# An antibody interface on L-ribulose-5-phosphate 3-epimerase

An arginine on a helix of the target, L-ribulose-5-phosphate 3-epimerase from Caudoviricetes, is held between both chains of a designed antibody Fv. All structures and outcomes here are computed predictions, and none is confirmed by experiment.

Target sequence: MEIKEFIFINKSKINARLENALNSLDFHYNVNDVYKINKSHFRTIRNVGNYTIDLFFKLREEMPKEKTDSVVDYVVNQFKERSKRGIEKYGTTLQENNTDDFLQHFKEELMDAILYIQKLQSMKK

Starting antibody: VH: QVQLVQSGAEVKKPGASVKVSCKASGYTFTSYIINWVRQAPGQGLEWMGLIAPDLGIGNYAQKLQGRVTMTTDTSTSTAYMELRSLRSDDTAVYYCAREDDLSFFEYWGQGTLVTVSS VL: DIQMTQSPSSLSASVGDRVTITCKASQNIYSYFGWYQQKPGKAPKRLIYSASTLSSGVPSRFSGSGSGTEFTLTISNLQPEDFATYYCQQIFGYPFTFGQGTKLEIK

Modelled complex:
């Protein structure tokens, strides 16, 4: 996770001192991944005391260990089910199928997706 | 068992430099910060600065900025404090102290007396 | 700089007494605060960290309290080995600063 993303997610919980310290780490130590930041990176910054350091590590520890978007998970499972049905029906995977015009298929699917979006928009919800 | 063993007492003239060593044992040297603290005769404790051994970078008290350098040698698990341009009011016992996980000074060296006299 | 002001600067007490030493910080330091004991010719020994947590091996007759700007070290049932100088310290911010010390003497 990048420092700027971490600051954005935790905006209401961090003070200006912590934000400024985090933004300086790339310049001073070439560190932009919050999970690669250690205590020593802060301890060598003159205006960053132990309270500010402890606030950072508390907020990092409170970050969700596994963030899953249920919408994304649902779509990923739909792709897996579609692949499984394709193997059952045609006896081949997408990678092994070299006889179909995949560019034309993709174009047609994008056109169908646009039509569905337009239909949904015309329903006012 | 954590131990911090410091170098022996030194007598210096004004204008000279002194380098005090602090050899650490019983723990992973690069995992903990070393602080330096001095105590003038009959006086209280004064924080001088710290060194982060994993980065090789120090953070010094403003009063001493420009006169002090703190370094480490990770191959010998030894921290060093060098104080330059010595004055008579630099006469003190110099301590190294290792932090715990909460940054409090848990383990202390035995102290090194540095006497600055003409 | 954060000033740490101890009181009293010295006190006399007898074995078995209960004594209280106070330390005031010039600003809120939350619980980034500790107590140290020092005997002549020896390095300081940490007694209490995080304002109230006893260091390993320190007798339960020692206790610390306070947060923010005012902190107290209490020693109950004084023993002969407790006669020493006591220092408070803040580690909230740089420079780390100590109180001027409190000398506890036998009466």
């Amino acid at each position: 996770m990048e420092i700027k993303e971490f600051i954005f997610i935790n905006k209401s919980k961090i003070n200006a001192r912590l934000e400024n310290a985090l933004n300086s780490l790339d310049f001073h130590y070439n560190v932009n991944d919050v999970y690669k930041i250690n205590k020593s990176h802060f301890r060598t910054i003159r205006n960053v005391g132990n309270y500010t350091i402890d606030l950072f590590f508390k907020l990092r520890e409170e970050m969700p260990k596994e963030k899953t978007d249920s919408v994304v998970d649902y779509v990923v499972n739909q792709f897996k089910e579609r692949s499984k049905r394709g193997i059952e029906k045609y006896g081949t995977t997408l990678q092994e199928n070299n006889t179909d015009d995949f560019l034309q298929h993709f174009k047609e699917e994008l056109m169908d997706a646009i039509l569905y979006i337009q239909k949904l928009q015309s329903m006012k919800k | 068992q954590v131990q911090l063993v410091q170098s022996g007492a030194e007598v210096k003239k004004p204008g000279a430099s002194v380098k005090v060593s602090c050899k650490a044992s019983g723990y992973t040297f690069t995992s903990y910060i070393i602080n330096w603290v001095r105590q003038a005769p009959g006086q209280g404790l004064e924080w001088m600065g710290l060194i982060a051994p994993d980065l090789g970078i120090g953070n010094y008290a403003q009063k001493l900025q420009g006169r002090v350098t703190m370094t480490t040698d990770t191959s010998t698990s030894t921290a060093y404090m060098e104080l330059r341009s010595l004055r008579s009011d630099d006469t003190a016992v110099y301590y190294c102290a290792r932090e715990d996980d909460l940054s409090f000074f848990e383990y202390w060296g035995q102290g090194t007396l540095v006497t600055v006299s003409s | 700089d954060i000033q740490m002001t101890q009181s009293p600067s010295s006190l006399s007490a007898s074995v078995g007494d209960r004594v209280t030493i106070t330390c005031k910080a010039s600003q809120n330091i939350y619980s980034y605060f500790g107590w140290y004991q020092q005997k002549p010719g020896k390095a300081p020994k940490r007694l209490i960290y995080s304002a109230s947590t006893l260091s390993s091996g320190v007798p339960s007759r020692f206790s610390g309290s306070g947060s923010g700007t005012e902190f107290t070290l209490t020693i109950s049932n004084l023993q002969p080995e407790d006669f020493a100088t006591y220092y408070c310290q803040q580690i909230f911010g740089y420079p780390f600063t100590f109180g001027q010390g409190t000398k506890l003497e036998i009466k």

Numbering runs sequentially along each chain, and antibody residues are marked heavy or light. The arginine, target Arg43, forms a salt bridge with heavy Glu99, lies against heavy Ile33 and Leu50, and hydrogen-bonds to light Tyr94. Heavy CDR-H2 covers target Tyr29, Ser40, His41 and Thr44, while the light chain meets a second patch at target Asn50, Tyr51 and Asp54. Each mutant is made from the best design so far, called the parent, and compared with it.

## CDR-L3 and the target loop

Light Phe92Tyr leaves predicted binding about the same, and the parent stays. Either ring rests on target Tyr51, and the main-chain hydrogen bond to target Asn50 persists. The added hydroxyl finds no partner on the target.

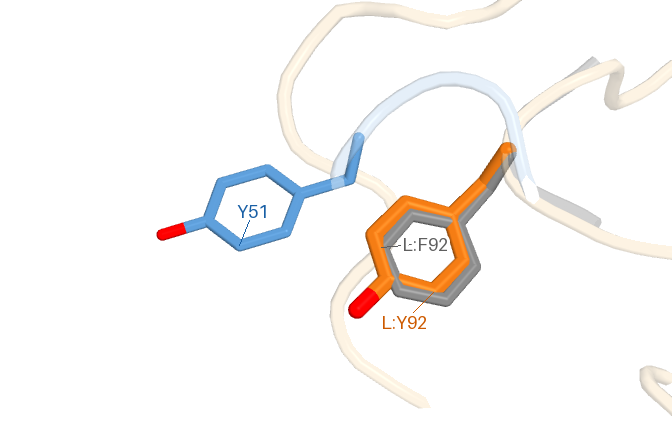
Light Phe92Tyr beside target Tyr51, with the old side chain in gray, the new one in orange and the target in blue. Here and below, any dashes link polar atoms that lie close in one sampled model; the text follows the consensus of the predictions, so the two can differ.

Light Tyr94Ile is predicted to bind more tightly and becomes the parent. Tyrosine hydrogen-bonds to the side chain and backbone of target Arg43 and leans on Val48, whereas isoleucine only grazes target Val48 and Gly49. Elsewhere, heavy Ile33 gains contact with target Lys39 and heavy Ala52 with target Ser40, while heavy Gln62 loses its hydrogen bond to target Arg46. The local losses do not explain the improvement, though a smaller residue may let the heavy chain settle better.

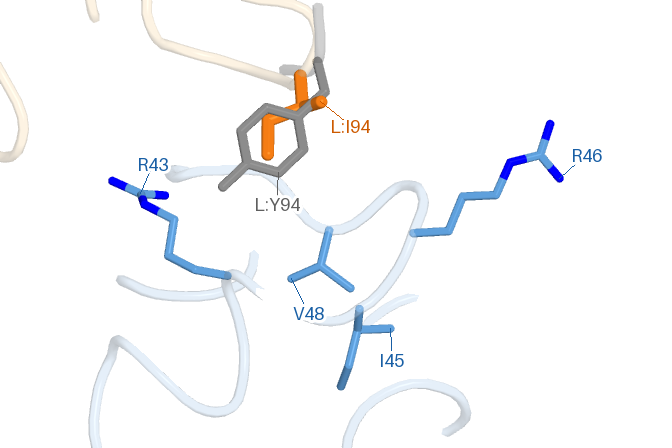
Light Tyr94Ile with target Arg43, Ile45, Arg46 and Val48.

## CDR-H1 beside the arginine

With heavy Ile33Leu, predicted binding is essentially unchanged, so isoleucine is retained. Leucine still touches target Arg43 but leaves Lys39, which trades a hydrogen bond from the heavy Asp101 backbone for a salt bridge with heavy Glu99. Hydrogen bonds to the backbone of target Ile45 and Tyr51 also disappear. These gains and losses may roughly cancel.

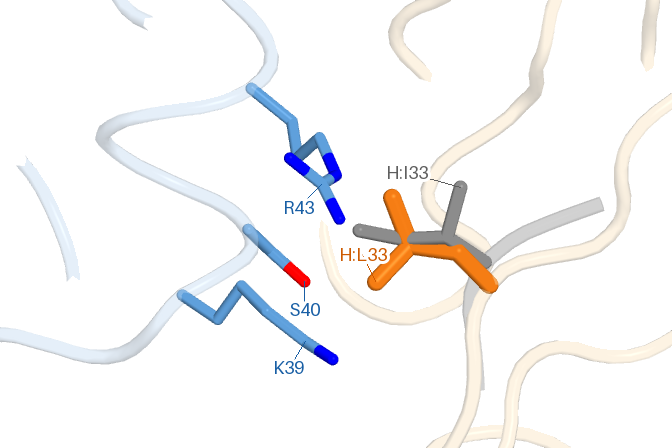
Heavy Ile33Leu with target Lys39, Ser40 and Arg43.

The mutant heavy Ile33Met + heavy Asn59Ser + light Tyr30Glu is predicted to bind far more weakly and is dropped. Methionine keeps the isoleucine's contacts and adds target Ser40, but the shorter serine loses asparagine's hydrogen bonds to the backbone of target Arg43 and Ile45. Glutamate still meets target Tyr51, now offering a charged side chain in place of a ring. Either of the last two changes could be costly, but this mutant cannot separate them.

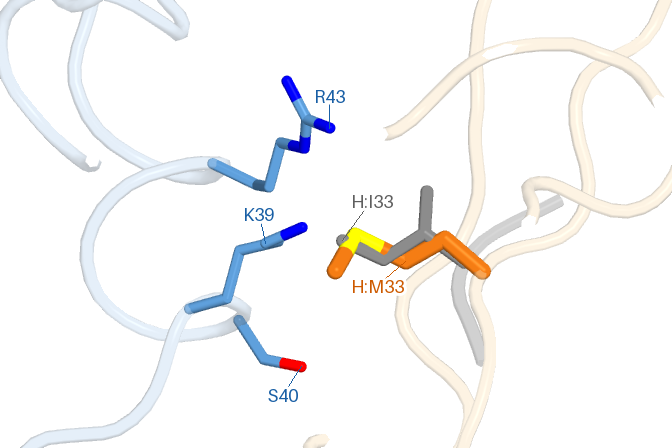
Heavy Ile33Met with target Lys39, Ser40 and Arg43.

## The patch around target Asn50 and Tyr51

Much weaker binding is predicted for heavy Ser103Ala + light Tyr32Val + light Phe96Tyr, and the parent stands. The mutant cannot be placed reliably on the target, so only the old contacts offer clues. Alanine lacks the hydroxyl with which heavy Ser103 reaches target Lys39, Arg43 and Asn50. Valine removes a ring that covers target Asn50, Tyr51 and Asp54, and light Tyr96 adds a hydroxyl near target Arg43. Any of these may contribute.

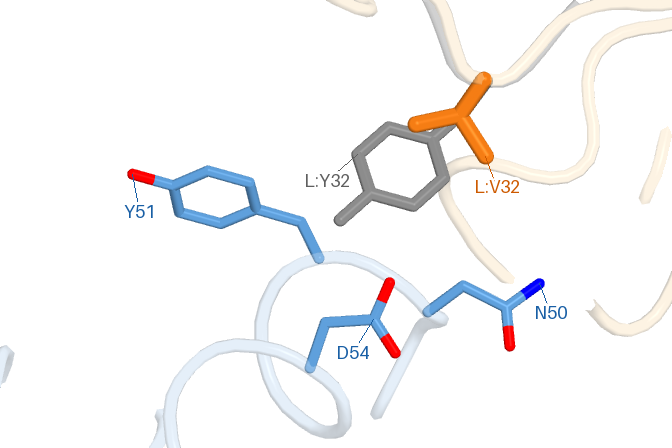
Light Tyr32Val, laid onto the parent's pose, with target Asn50, Tyr51 and Asp54.

Heavy Asn59Ser + light Tyr32Gly + light Gly93Leu is expected to bind far more weakly and is discarded. Again no dependable arrangement emerges. The mutations shorten the asparagine that holds the target backbone, remove the light Tyr32 ring, and add bulk where a glycine just brushes target Gly49. Loss of that ring, shared with the previous mutant, is a plausible but unisolated cause.

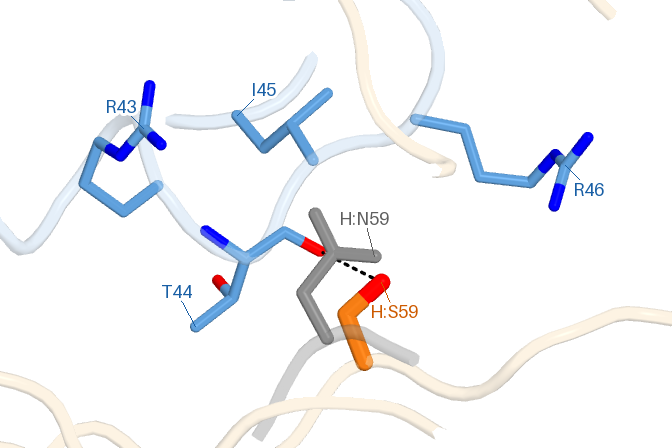
Heavy Asn59Ser with target Arg43, Thr44, Ile45 and Arg46.

Combining heavy Ser103Tyr + light Tyr32Phe + light Ile91Ala gives about the same predicted binding, and none of these is carried forward. Phenylalanine preserves the ring contacts but gives up the hydrogen bond to target Asp54. Heavy Tyr103 now bonds to that aspartate and lies against target Lys39, Asn50 and Ile53, perhaps compensating for this loss and for serine's hydrogen bonds. Light Ala91 keeps the bond to target Asn50, which comes from its main chain.

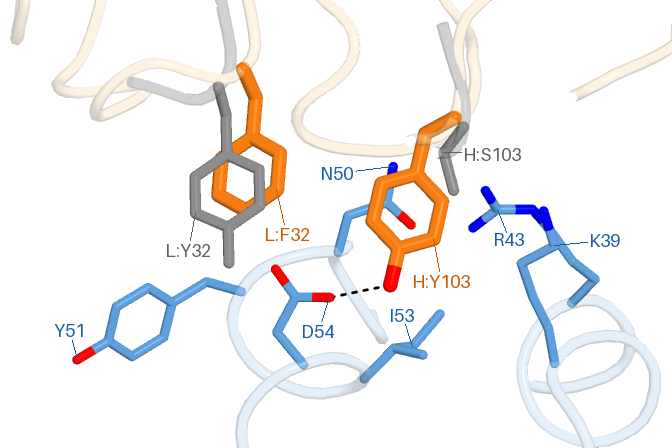
Heavy Ser103Tyr + light Tyr32Phe with target Lys39, Arg43, Asn50, Tyr51, Ile53 and Asp54.

Light Phe92Gln tightens predicted binding and joins light Ile94 in the parent. The main-chain bond to target Asn50 survives, while ring packing on target Tyr51 gives way to contact with Gly49 and a side-chain hydrogen bond to the Tyr51 backbone. A flexible amide may suit these exposed peptide groups better than a ring does. Among other shifts, light Phe96 settles against target Arg43 and heavy Glu99 pairs with target Lys39.

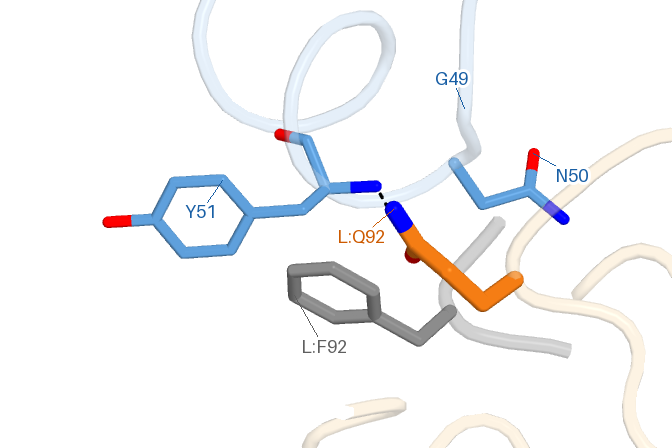
Light Phe92Gln with target Gly49, Asn50 and Tyr51.

Light Tyr30Trp is predicted to bind about as tightly as the parent and is not adopted. Both aromatic side chains lie against target Tyr51, and the larger one reaches no new partner.

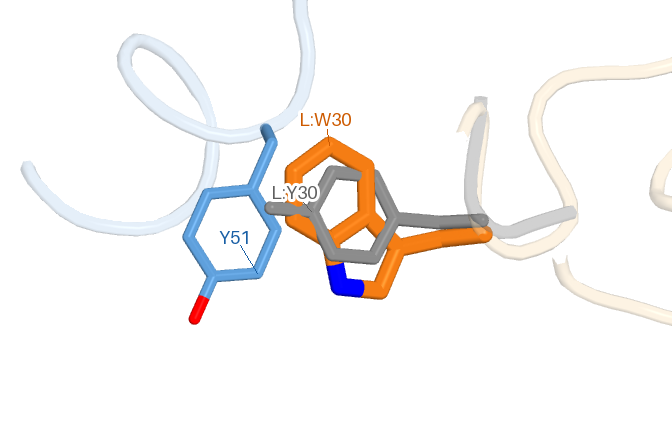
Light Tyr30Trp with target Tyr51.

## CDR-H3 and the basic residues

Heavy Glu99Trp is predicted to bind much more weakly, so glutamate stays. Tryptophan touches target Arg43 but cannot replace the salt bridges to it and to Lys39. Heavy Asp101 takes over both pairings, while heavy Leu50 loses contact with the arginine. The result suggests that the acid's exact placement matters, that tryptophan is too bulky here, or both.

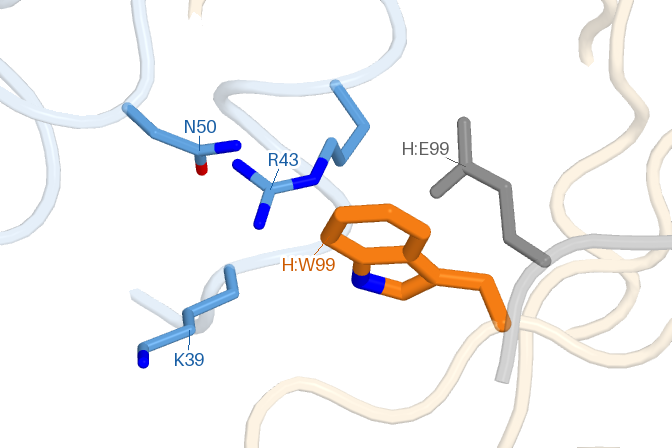
Heavy Glu99Trp with target Lys39, Arg43 and Asn50.

For heavy Ile33Glu + heavy Leu55Asp + heavy Glu99Trp, predicted binding is far weaker, and the parent is kept. The complex is too uncertain to show new contacts. The two acids replace hydrophobic residues that cover target Arg43, Ser40 and His41, and they do not rescue the loss of heavy Glu99. Since the tryptophan is damaging alone, their own effects remain unknown.

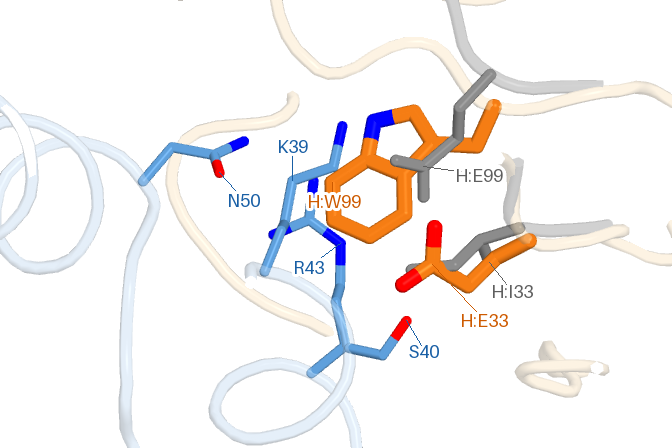
Heavy Ile33Glu + heavy Glu99Trp, laid onto the parent's pose, with target Lys39, Ser40, Arg43 and Asn50.

## The CDR-L1 tyrosines

Light Tyr32Arg greatly weakens predicted binding and is set aside. Arginine still contacts target Asn50 and Tyr51, and it replaces tyrosine's packing and hydrogen bond at target Asp54 with a salt bridge. A charge pair must pay for shedding water and ordering a flexible side chain, so it may be worth less here than a rigid aromatic face. That reading fits the tolerated mutant containing light Phe32.

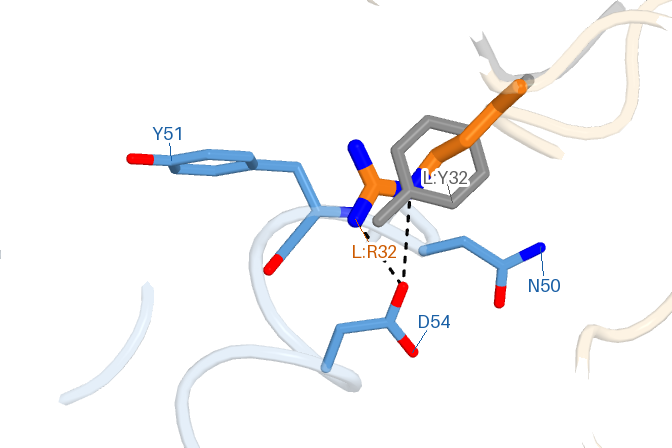
Light Tyr32Arg with target Asn50, Tyr51 and Asp54.

The light Tyr30Thr mutant is predicted to bind more weakly, and tyrosine remains. Threonine makes no lasting contact with the target, and light Gln92 also loses its contact with target Gly49 and its bond to the Tyr51 backbone. Together with the tryptophan result, this suggests that light position 30 needs enough reach to meet target Tyr51.

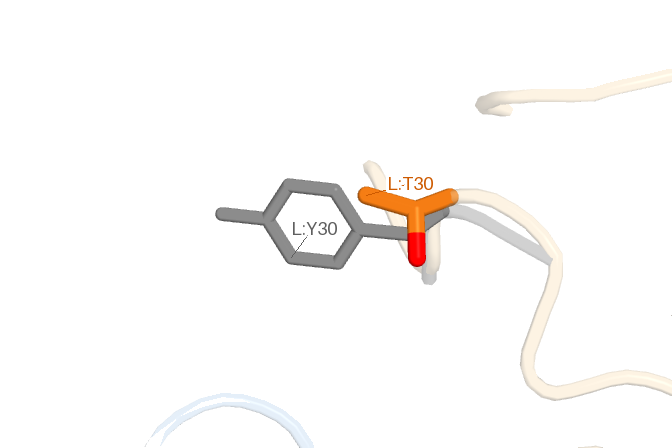
Light Tyr30Thr, with the parent laid onto the mutant's pose and no target residue near enough to draw.

## CDR-H2 together with CDR-L3

Heavy Ile57Lys + light Ile91Tyr + light Ile94Gln is predicted to bind more tightly, and all three mutations enter the parent. Lysine keeps the packing on target Tyr29 and Thr44, presumably through its hydrocarbon stem, and light Tyr91 keeps the main-chain bond to target Asn50. Light Gln94 hydrogen-bonds to the backbone of target Arg43, a residue that isoleucine scarcely reaches. Heavy Asn59 regains its bond to the target Ile45 backbone, while heavy Ser103 lets go of target Lys39 and Arg43. The glutamine offers an attractive explanation, but no single mutation can be credited.

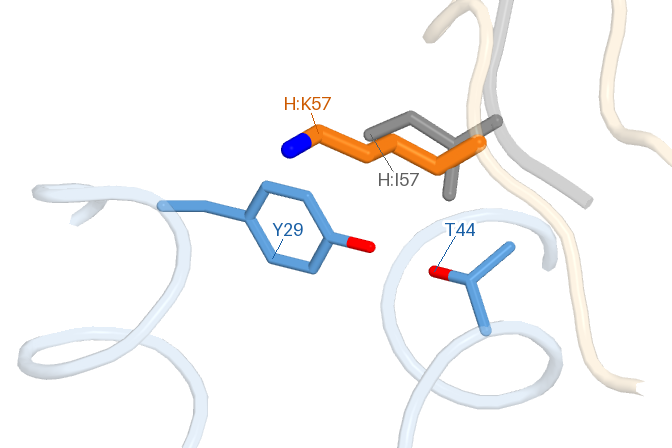
Heavy Ile57Lys with target Tyr29 and Thr44.

With heavy Asp54Asn + light Tyr91Ile + light Gln92Phe, the antibody is predicted to bind far more weakly, so the parent is retained. Heavy Asn54 preserves the hydrogen bonds to target Asn38 and Ser40 but lacks the charge, and light Ile91 preserves the main-chain bond. Light Phe92 exchanges glutamine's side-chain bonds to the target backbone for packing on target Tyr51. Heavy Asp101 loses a salt bridge to target Lys39, although heavy Ser103 recovers its bonds. Reversing the favorable mutation at light position 92 probably contributes, and the other changes may too.

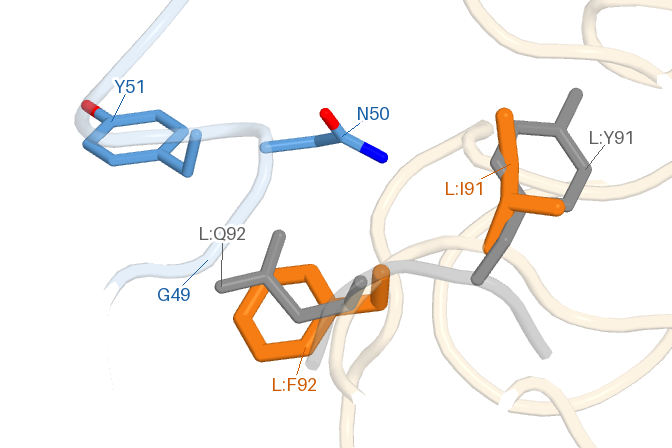
Light Gln92Phe + light Tyr91Ile with target Gly49, Asn50 and Tyr51.

## The whole interface

The best design carries heavy Ile57Lys + light Ile91Tyr + light Phe92Gln + light Tyr94Gln. It is predicted to bind far more tightly than the starting antibody, and its interface is modelled with confidence.

Final antibody: VH: QVQLVQSGAEVKKPGASVKVSCKASGYTFTSYIINWVRQAPGQGLEWMGLIAPDLGKGNYAQKLQGRVTMTTDTSTSTAYMELRSLRSDDTAVYYCAREDDLSFFEYWGQGTLVTVSS VL: DIQMTQSPSSLSASVGDRVTITCKASQNIYSYFGWYQQKPGKAPKRLIYSASTLSSGVPSRFSGSGSGTEFTLTISNLQPEDFATYYCQQYQGQPFTFGQGTKLEIK

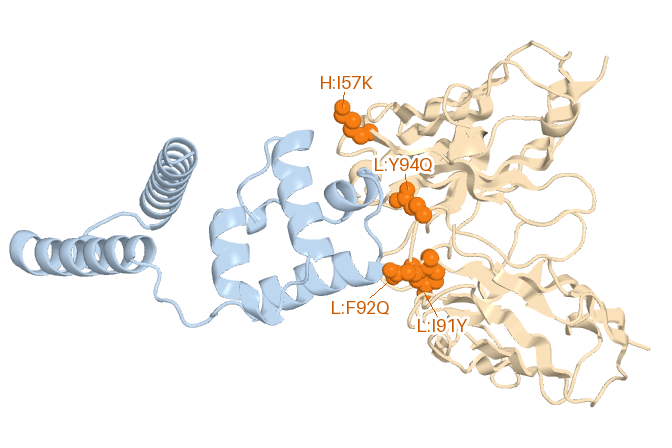
The final complex, with the target in pale blue, the antibody in pale orange and side chains that differ from the start as orange spheres.

Around target Arg43, the predictions favor glutamate at heavy position 99, with aliphatic packing from heavy positions 33 and 50. On the second patch they favor aromatic rings at light positions 30 and 32, against target Tyr51 and its neighbors. Between the two, they favor amides that hydrogen-bond to the target backbone: light Gln92 has the most direct support, while light Gln94 and heavy Asn59 are tested only in combinations. Heavy positions 57 and 103 and light position 91 appear more permissive.

The predictions argue against a bulky neutral residue in place of heavy Glu99, a short side chain at light position 30, and loss of the ring at light position 32, even in exchange for a salt bridge.